A lone phenylalanine stands among the alanines, leucines and polar side chains of a helical site on the target, a Dabb family protein from Alphaproteobacteria. The binder is a nanobody of 117 residues. Every structure and every change in binding described here is computed rather than measured.

Target sequence: MSFRHITLVRFKPELTEAERLAYATAVIALHRDKGREVAAAPNVGSGPNHYDFAATVDFPDEAAFRAYIASPEHKAYVENFGKPMVDQLAVIQQII

Starting nanobody: QVQLQESGGGLVQAGGSLRLSCAASGSVTSSDMMGWYRQAPGKQRELVAVILGDVTNYADSVKGRFTISRDNAKNTVYLQMDSLRPEDTAVYYCNAFNPFANNPSYWGQGTQVTVSS

At the start, the binder's CDR2 lies along one target helix. Its V50, L52 and V55 cover target T25, A26, I28 and A29, its N57 hydrogen-bonds to target T25, and its D54 forms a salt bridge with target R32. M33 in CDR1 and the framework residues Y37 and L47 rest on the same helix, while P99 in CDR3 meets the target's phenylalanine, F81. Each variant carries swaps in the binder and is compared with the working design, the best so far.

Taken alone, the L52H/A59V variant is predicted to bind far less tightly than the starting design. In CDR2, L52 lies against target A26 and A29, and A59 only grazes target L21. The variant has no reliable docked structure. A polar imidazole may suit those alanine methyl groups poorly, though either swap could be responsible.

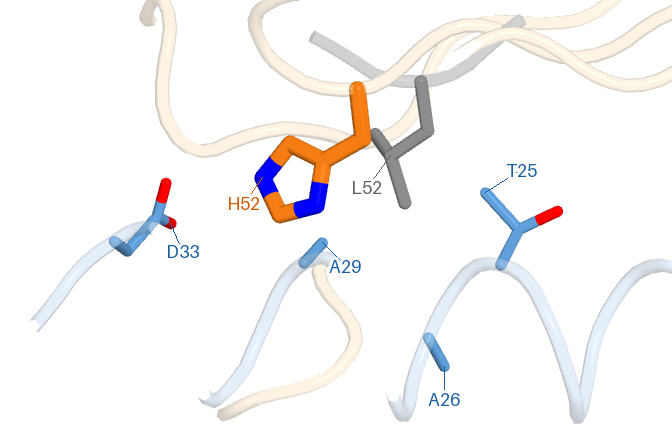
The L52H swap beside target T25, A26, A29 and D33, with the old side chain gray, the new one orange and target residues blue. Here and below, any dashes link polar atoms that lie close in one sampled model; the discussion ignores those that don't recur across predictions.

As a variant of the working design, S30R/D32N is a stronger predicted binder. Neither original CDR1 residue keeps contact with the target, nor does N32, but the longer R30 just reaches target D33. Adding a positive charge and removing a negative one plausibly makes the loop a better neighbor for that carboxylate. Both swaps are kept.

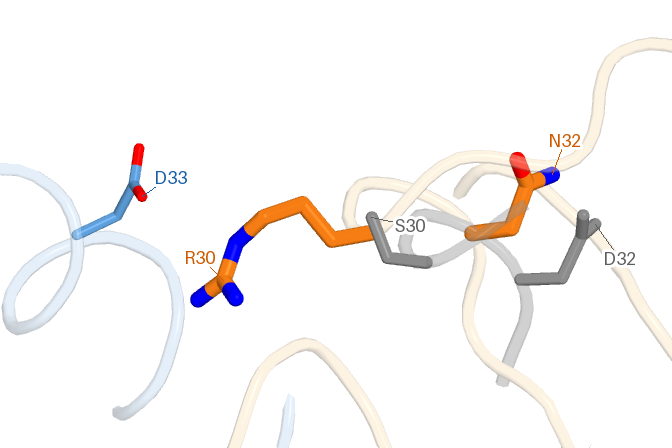
The S30R/D32N swaps with target D33.

For R30S/L52H, the prediction is this: it binds the target much worse. The binder gives up the arginine near target D33 and again replaces the leucine over target A26 and A29, and no dependable pose emerges. Histidine at 52 is common to both large losses, which makes it the likelier cause without isolating it.

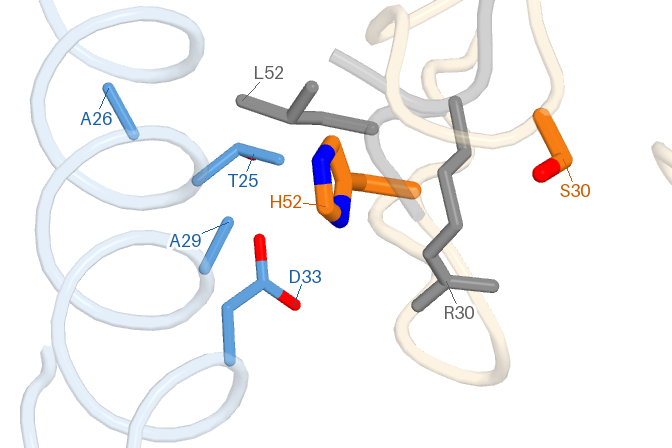
The R30S/L52H swaps with target T25, A26, A29 and D33.

On its own, the L52V/G53K variant is expected to bind more tightly than the working design. The smaller V52 keeps target A29 and trades A26 for T25. Where glycine offers no side chain, K53 lies along target A29 and D33 and forms a salt bridge with the latter. Binder R30 now pairs with that aspartate too, while binder N57 and F97 settle against target T25 and F81, respectively. Charge pairing and a closer fit may both contribute, and both swaps carry forward.

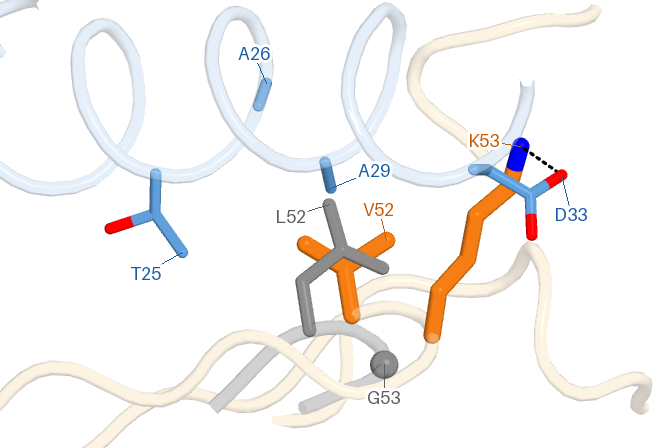
The L52V/G53K swaps with target T25, A26, A29 and D33.

Made in the working design, N103S gives a stronger binder in the prediction. Neither asparagine nor serine at this CDR3 position holds a contact with the target, so the contacts do not explain the gain. The serine stays.

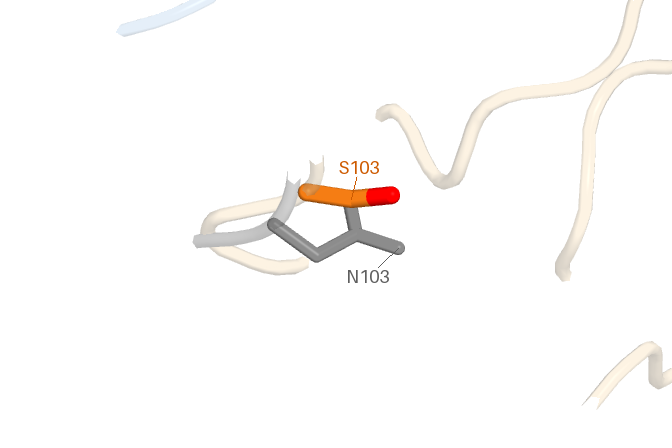
The N103S swap, with no target residue near enough to draw.

With M33L/T56L, the computed result is weaker binding. In CDR1, M33 rests on target A22 and A26, whereas L33 only brushes target A22 and F81. In CDR2, L56 gains just a glancing touch on target T25. Flexible, unbranched methionine may follow this shallow surface better than leucine, although the two swaps are not separated. Neither is kept.

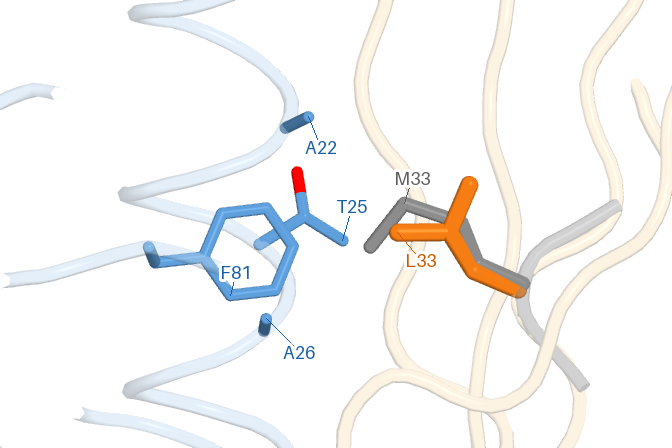
The M33L swap with target A22, T25, A26 and F81.

Considered by itself, the K53L/V55P variant is predicted to bind far less tightly. It cannot be placed on the target with confidence. Leucine cannot reproduce the salt bridge from binder K53 to target D33, and proline replaces a valine that covers target T25, I28 and A29. Proline also restricts the backbone and lacks an amide hydrogen, so it may distort CDR2.

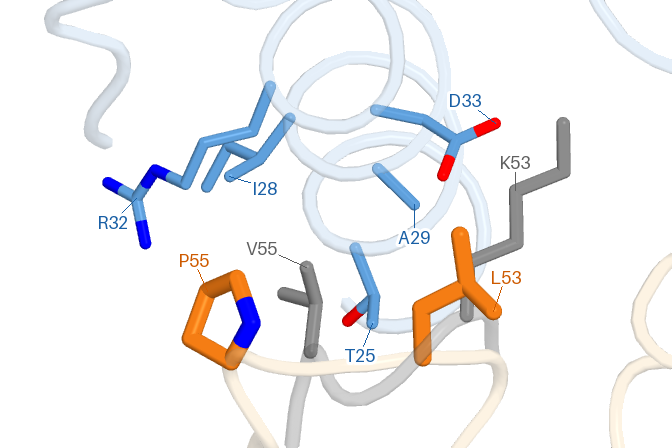
The K53L/V55P variant laid onto the earlier design's pose, with target T25, I28, A29, R32 and D33.

As a variant of the working design, F100L is a much weaker predicted binder. In the working design, F100 of CDR3 sits against target A26 and L30, but leucine merely skims target A76 and N80. The salt bridge from binder R30 to target D33 also goes, as does the packing of binder N57 against target T25. This single swap suggests that hydrophobicity is not enough here, and that the ring's reach and flat face help seat the whole binder.

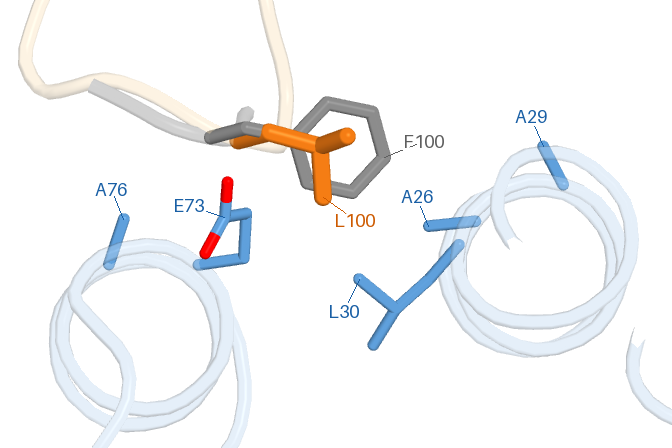
The F100L swap with target A26, A29, L30, E73 and A76.

Here is the prediction for R30S/N32D: it binds the target worse. Restoring the original CDR1 removes the salt bridge from R30 to target D33, while binder position 32 stays out of contact. Binder D60 gains a backbone hydrogen bond to target E17, and binder F100 reaches target A29, but these apparently do not compensate. The result fits a preference for positive charge near the aspartate, and the binder retains R30 and N32.

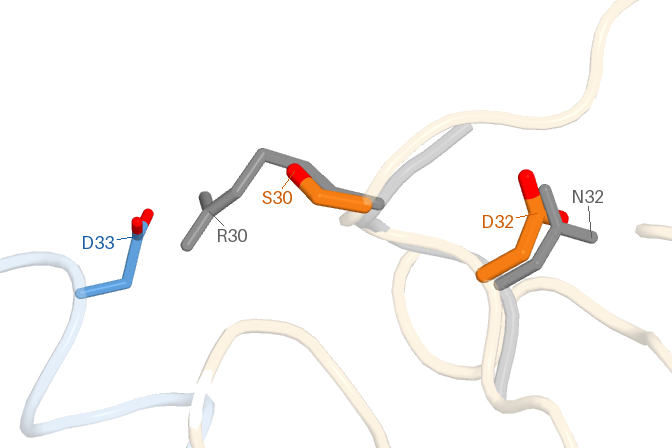
The R30S/N32D swaps with target D33.

Taken alone, the V52R variant is expected to bind far less tightly than the working design. Valine fits against target T25 and A29, and with arginine no credible pose remains. A long, charged side chain probably finds too little room on this close-fitting patch. Positive charge thus seems to depend on placement, since lysine is accommodated at the very next binder position.

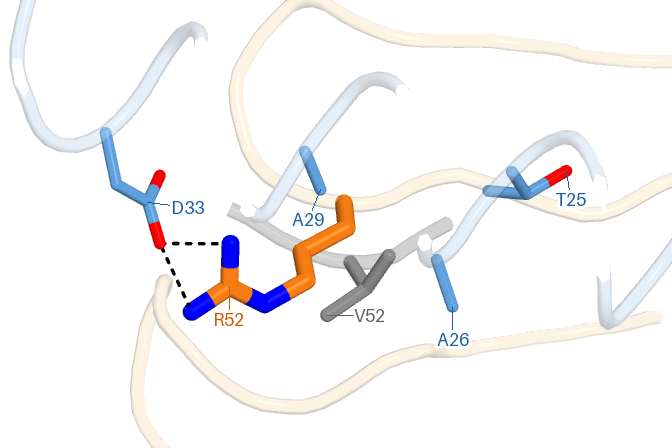
The V52R swap with target T25, A26, A29 and D33.

Relative to the working design, F100H/A101T is a much weaker binder as modelled. Before the swaps, binder F100 contacts target A26 and L30, and binder A101 makes a backbone hydrogen bond to target N80. Afterward the docking is too uncertain to read. A smaller, more polar ring would plausibly suit the nonpolar patch poorly, though the branched threonine may share the blame.

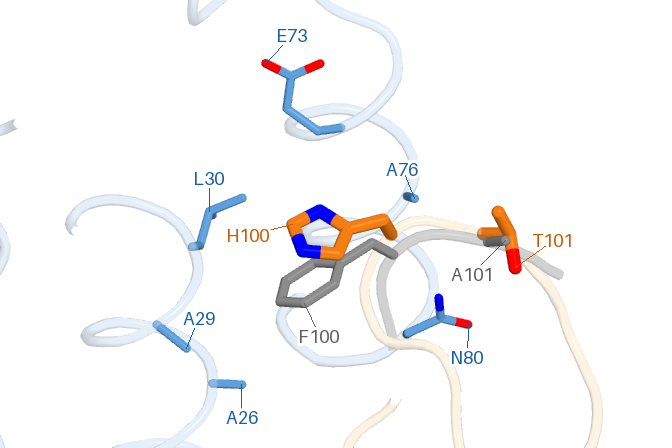
The F100H/A101T swaps with target A26, A29, L30, E73, A76 and N80.

For N57V/A101E, the computed answer is far worse binding, and no trustworthy pose is found. Binder N57 lies against target L21 and T25 and hydrogen-bonds to the threonine, a bond that valine's side chain cannot make. Glutamate brings bulk and negative charge to the binder position that bonds to target N80. Either change could account for the loss.

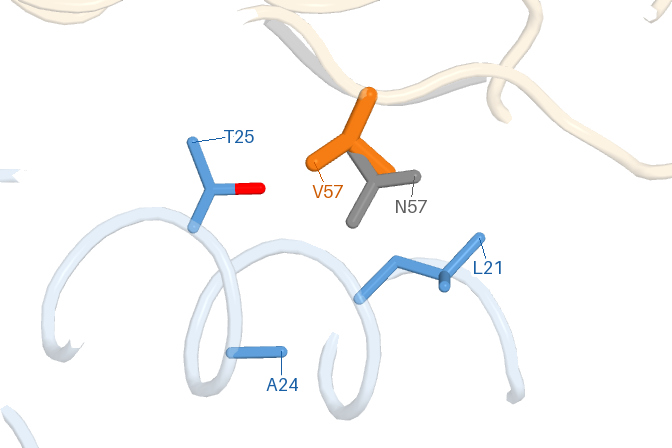
The N57V swap with target L21, A24 and T25.

By itself, A101F is predicted to bind less tightly than the working design. The backbone hydrogen bond to target N80 survives, as it needs no particular side chain, but the neighboring binder F100 loses contact with target A26. The added ring may nudge CDR3 out of its best position. Alanine stays.

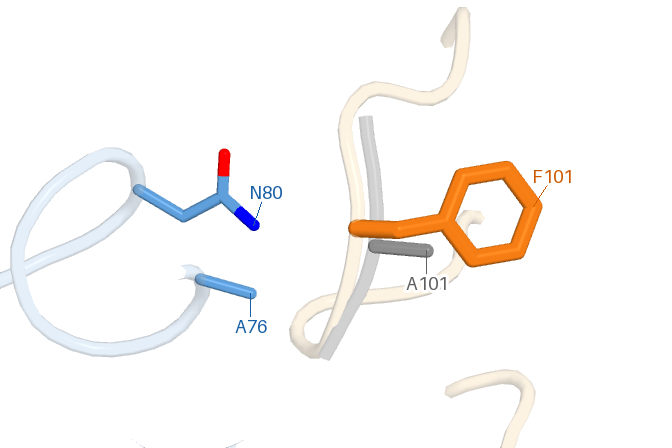
The A101F swap with target A76 and N80.

As a variant of the working design, V50L/P99V is a weaker predicted binder. Binder position 50 shifts from target T25 to L21 and A22. V99 keeps proline's contacts with target N80 and F81 and adds A26. Elsewhere, binder M33 gains target T25 as N57 loses its packing there, binder F97 gains target N80, and binder F100 moves from target A26 to A29. New contacts need not mean a better fit: the larger leucine or the loss of proline's rigidity may displace useful ones.

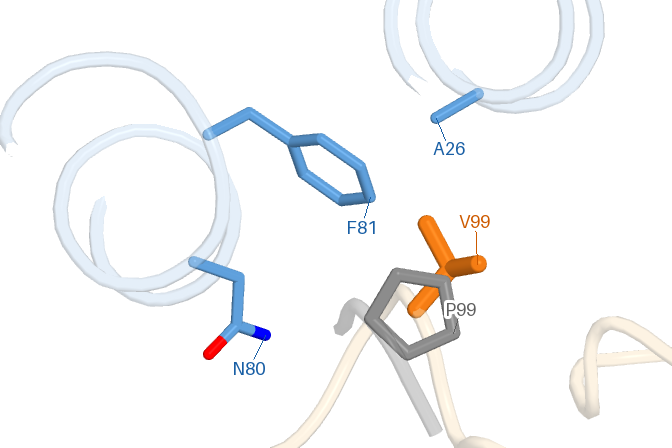
The P99V swap with target A26, N80 and F81.

The prediction for V28I/N98K comes to this: it binds the target better. Binder position 28 in CDR1 remains out of contact, and position 98 in CDR3 only grazes target N80 with either side chain. The differences lie elsewhere, as binder F100 adds target A29 and Y77 while binder M33 lets go of target A22. An indirect adjustment of the loops may seat the ring more fully, but neither swap can be credited alone. Both join the working design.

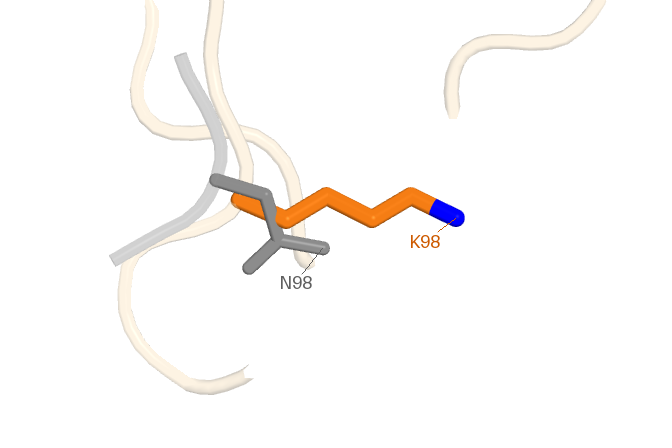
The N98K swap, with no target residue near enough to draw.

On its own, the P99T/F100H variant is expected to bind far less tightly, and it yields no reliable complex. Binder P99 rests on target F81 and makes a backbone hydrogen bond to N80, while binder F100 now spans target A26, A29, L30, E73 and Y77. Threonine may loosen the loop as histidine makes its nonpolar contact more polar. The loss agrees with the earlier replacements of F100.

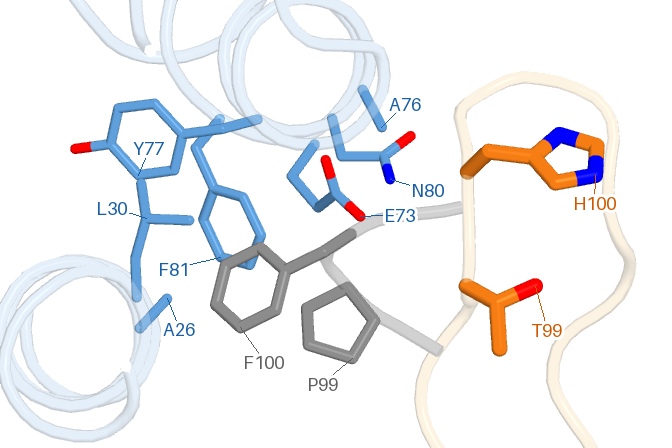
The P99T/F100H variant laid onto the earlier design's pose, with target A26, L30, E73, A76, Y77, N80 and F81.

Set against the working design, F97L/K98Q is a much weaker predicted binder. Binder F97 meets target F81, whereas L97 has no lasting contact. Q98 turns a faint touch on target N80 into a backbone hydrogen bond, but binder F100 loses target E73. Losing the contact between aromatic rings is a plausible cause, although removing the lysine may also matter.

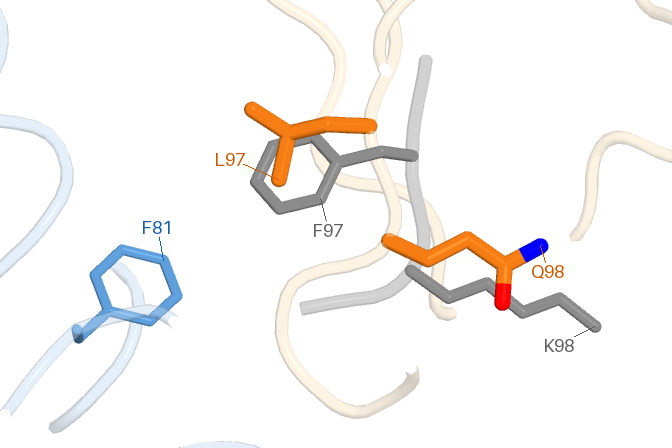
The F97L/K98Q swaps with target F81.

With V52L/K53G, the modelled result is worse binding. Restoring the original CDR2 lets L52 touch target A26 as well as A29, but removes the salt bridge from K53 to target D33. Binder N57 loses both its hydrogen bond and its packing at target T25, and binder F97 leaves target F81. New contacts from binder M33 to target A22 and from binder V55 to target R32 apparently fall short. The V52 and K53 pair again seems to support contacts well beyond its own, and it is retained.

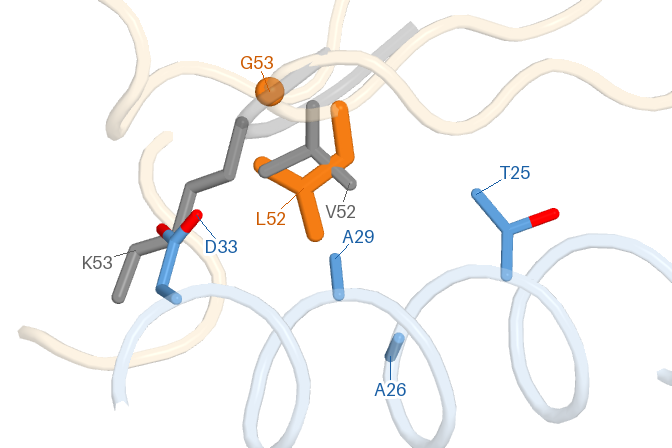
The V52L/K53G swaps with target T25, A26, A29 and D33.

The best design overall carries V28I/S30R/D32N/L52V/G53K/N98K/N103S. It is predicted to bind far better than the start, with moderate confidence in the modelled interface.

Final nanobody: QVQLQESGGGLVQAGGSLRLSCAASGSITRSNMMGWYRQAPGKQRELVAVIVKDVTNYADSVKGRFTISRDNAKNTVYLQMDSLRPEDTAVYYCNAFKPFANSPSYWGQGTQVTVSS

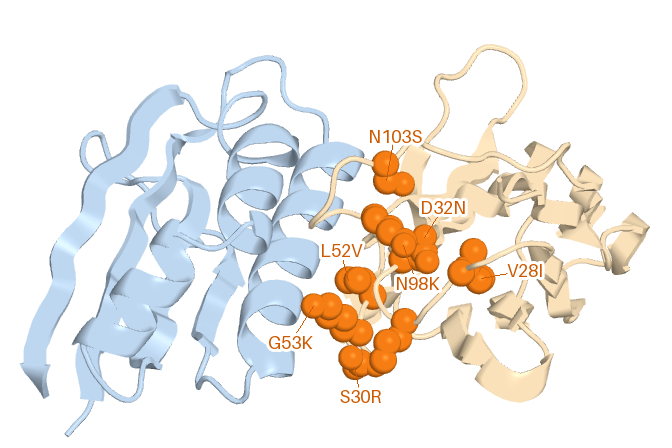
The whole final complex, with the target pale blue, the binder pale orange and side chains that differ from the start as orange spheres.

The predictions favor a binder that covers the target's alanine-rich helix with compact nonpolar side chains. Valines at binder positions 50, 52 and 55 lie over target T25, I28 and A29, supported by binder M33 and L47, while binder N57 supplies a hydrogen bond to target T25. Long, positive side chains at binder positions 30 and 53 pair with target D33, though each is tested only alongside another swap.

In CDR3, the predictions favor aromatic rings: F100 bridging the target's helices from A26 and L30 to Y77, and probably F97 against target F81. Binder P99 and a small A101 make backbone hydrogen bonds to target N80. Binder S103 and the I28 and K98 pair are also favored, for reasons their own contacts do not reveal. The changes to avoid are bulky polar or charged residues at binder position 52, smaller or more polar replacements for F100, a large side chain at 101, and removal of the positive charges facing target D33.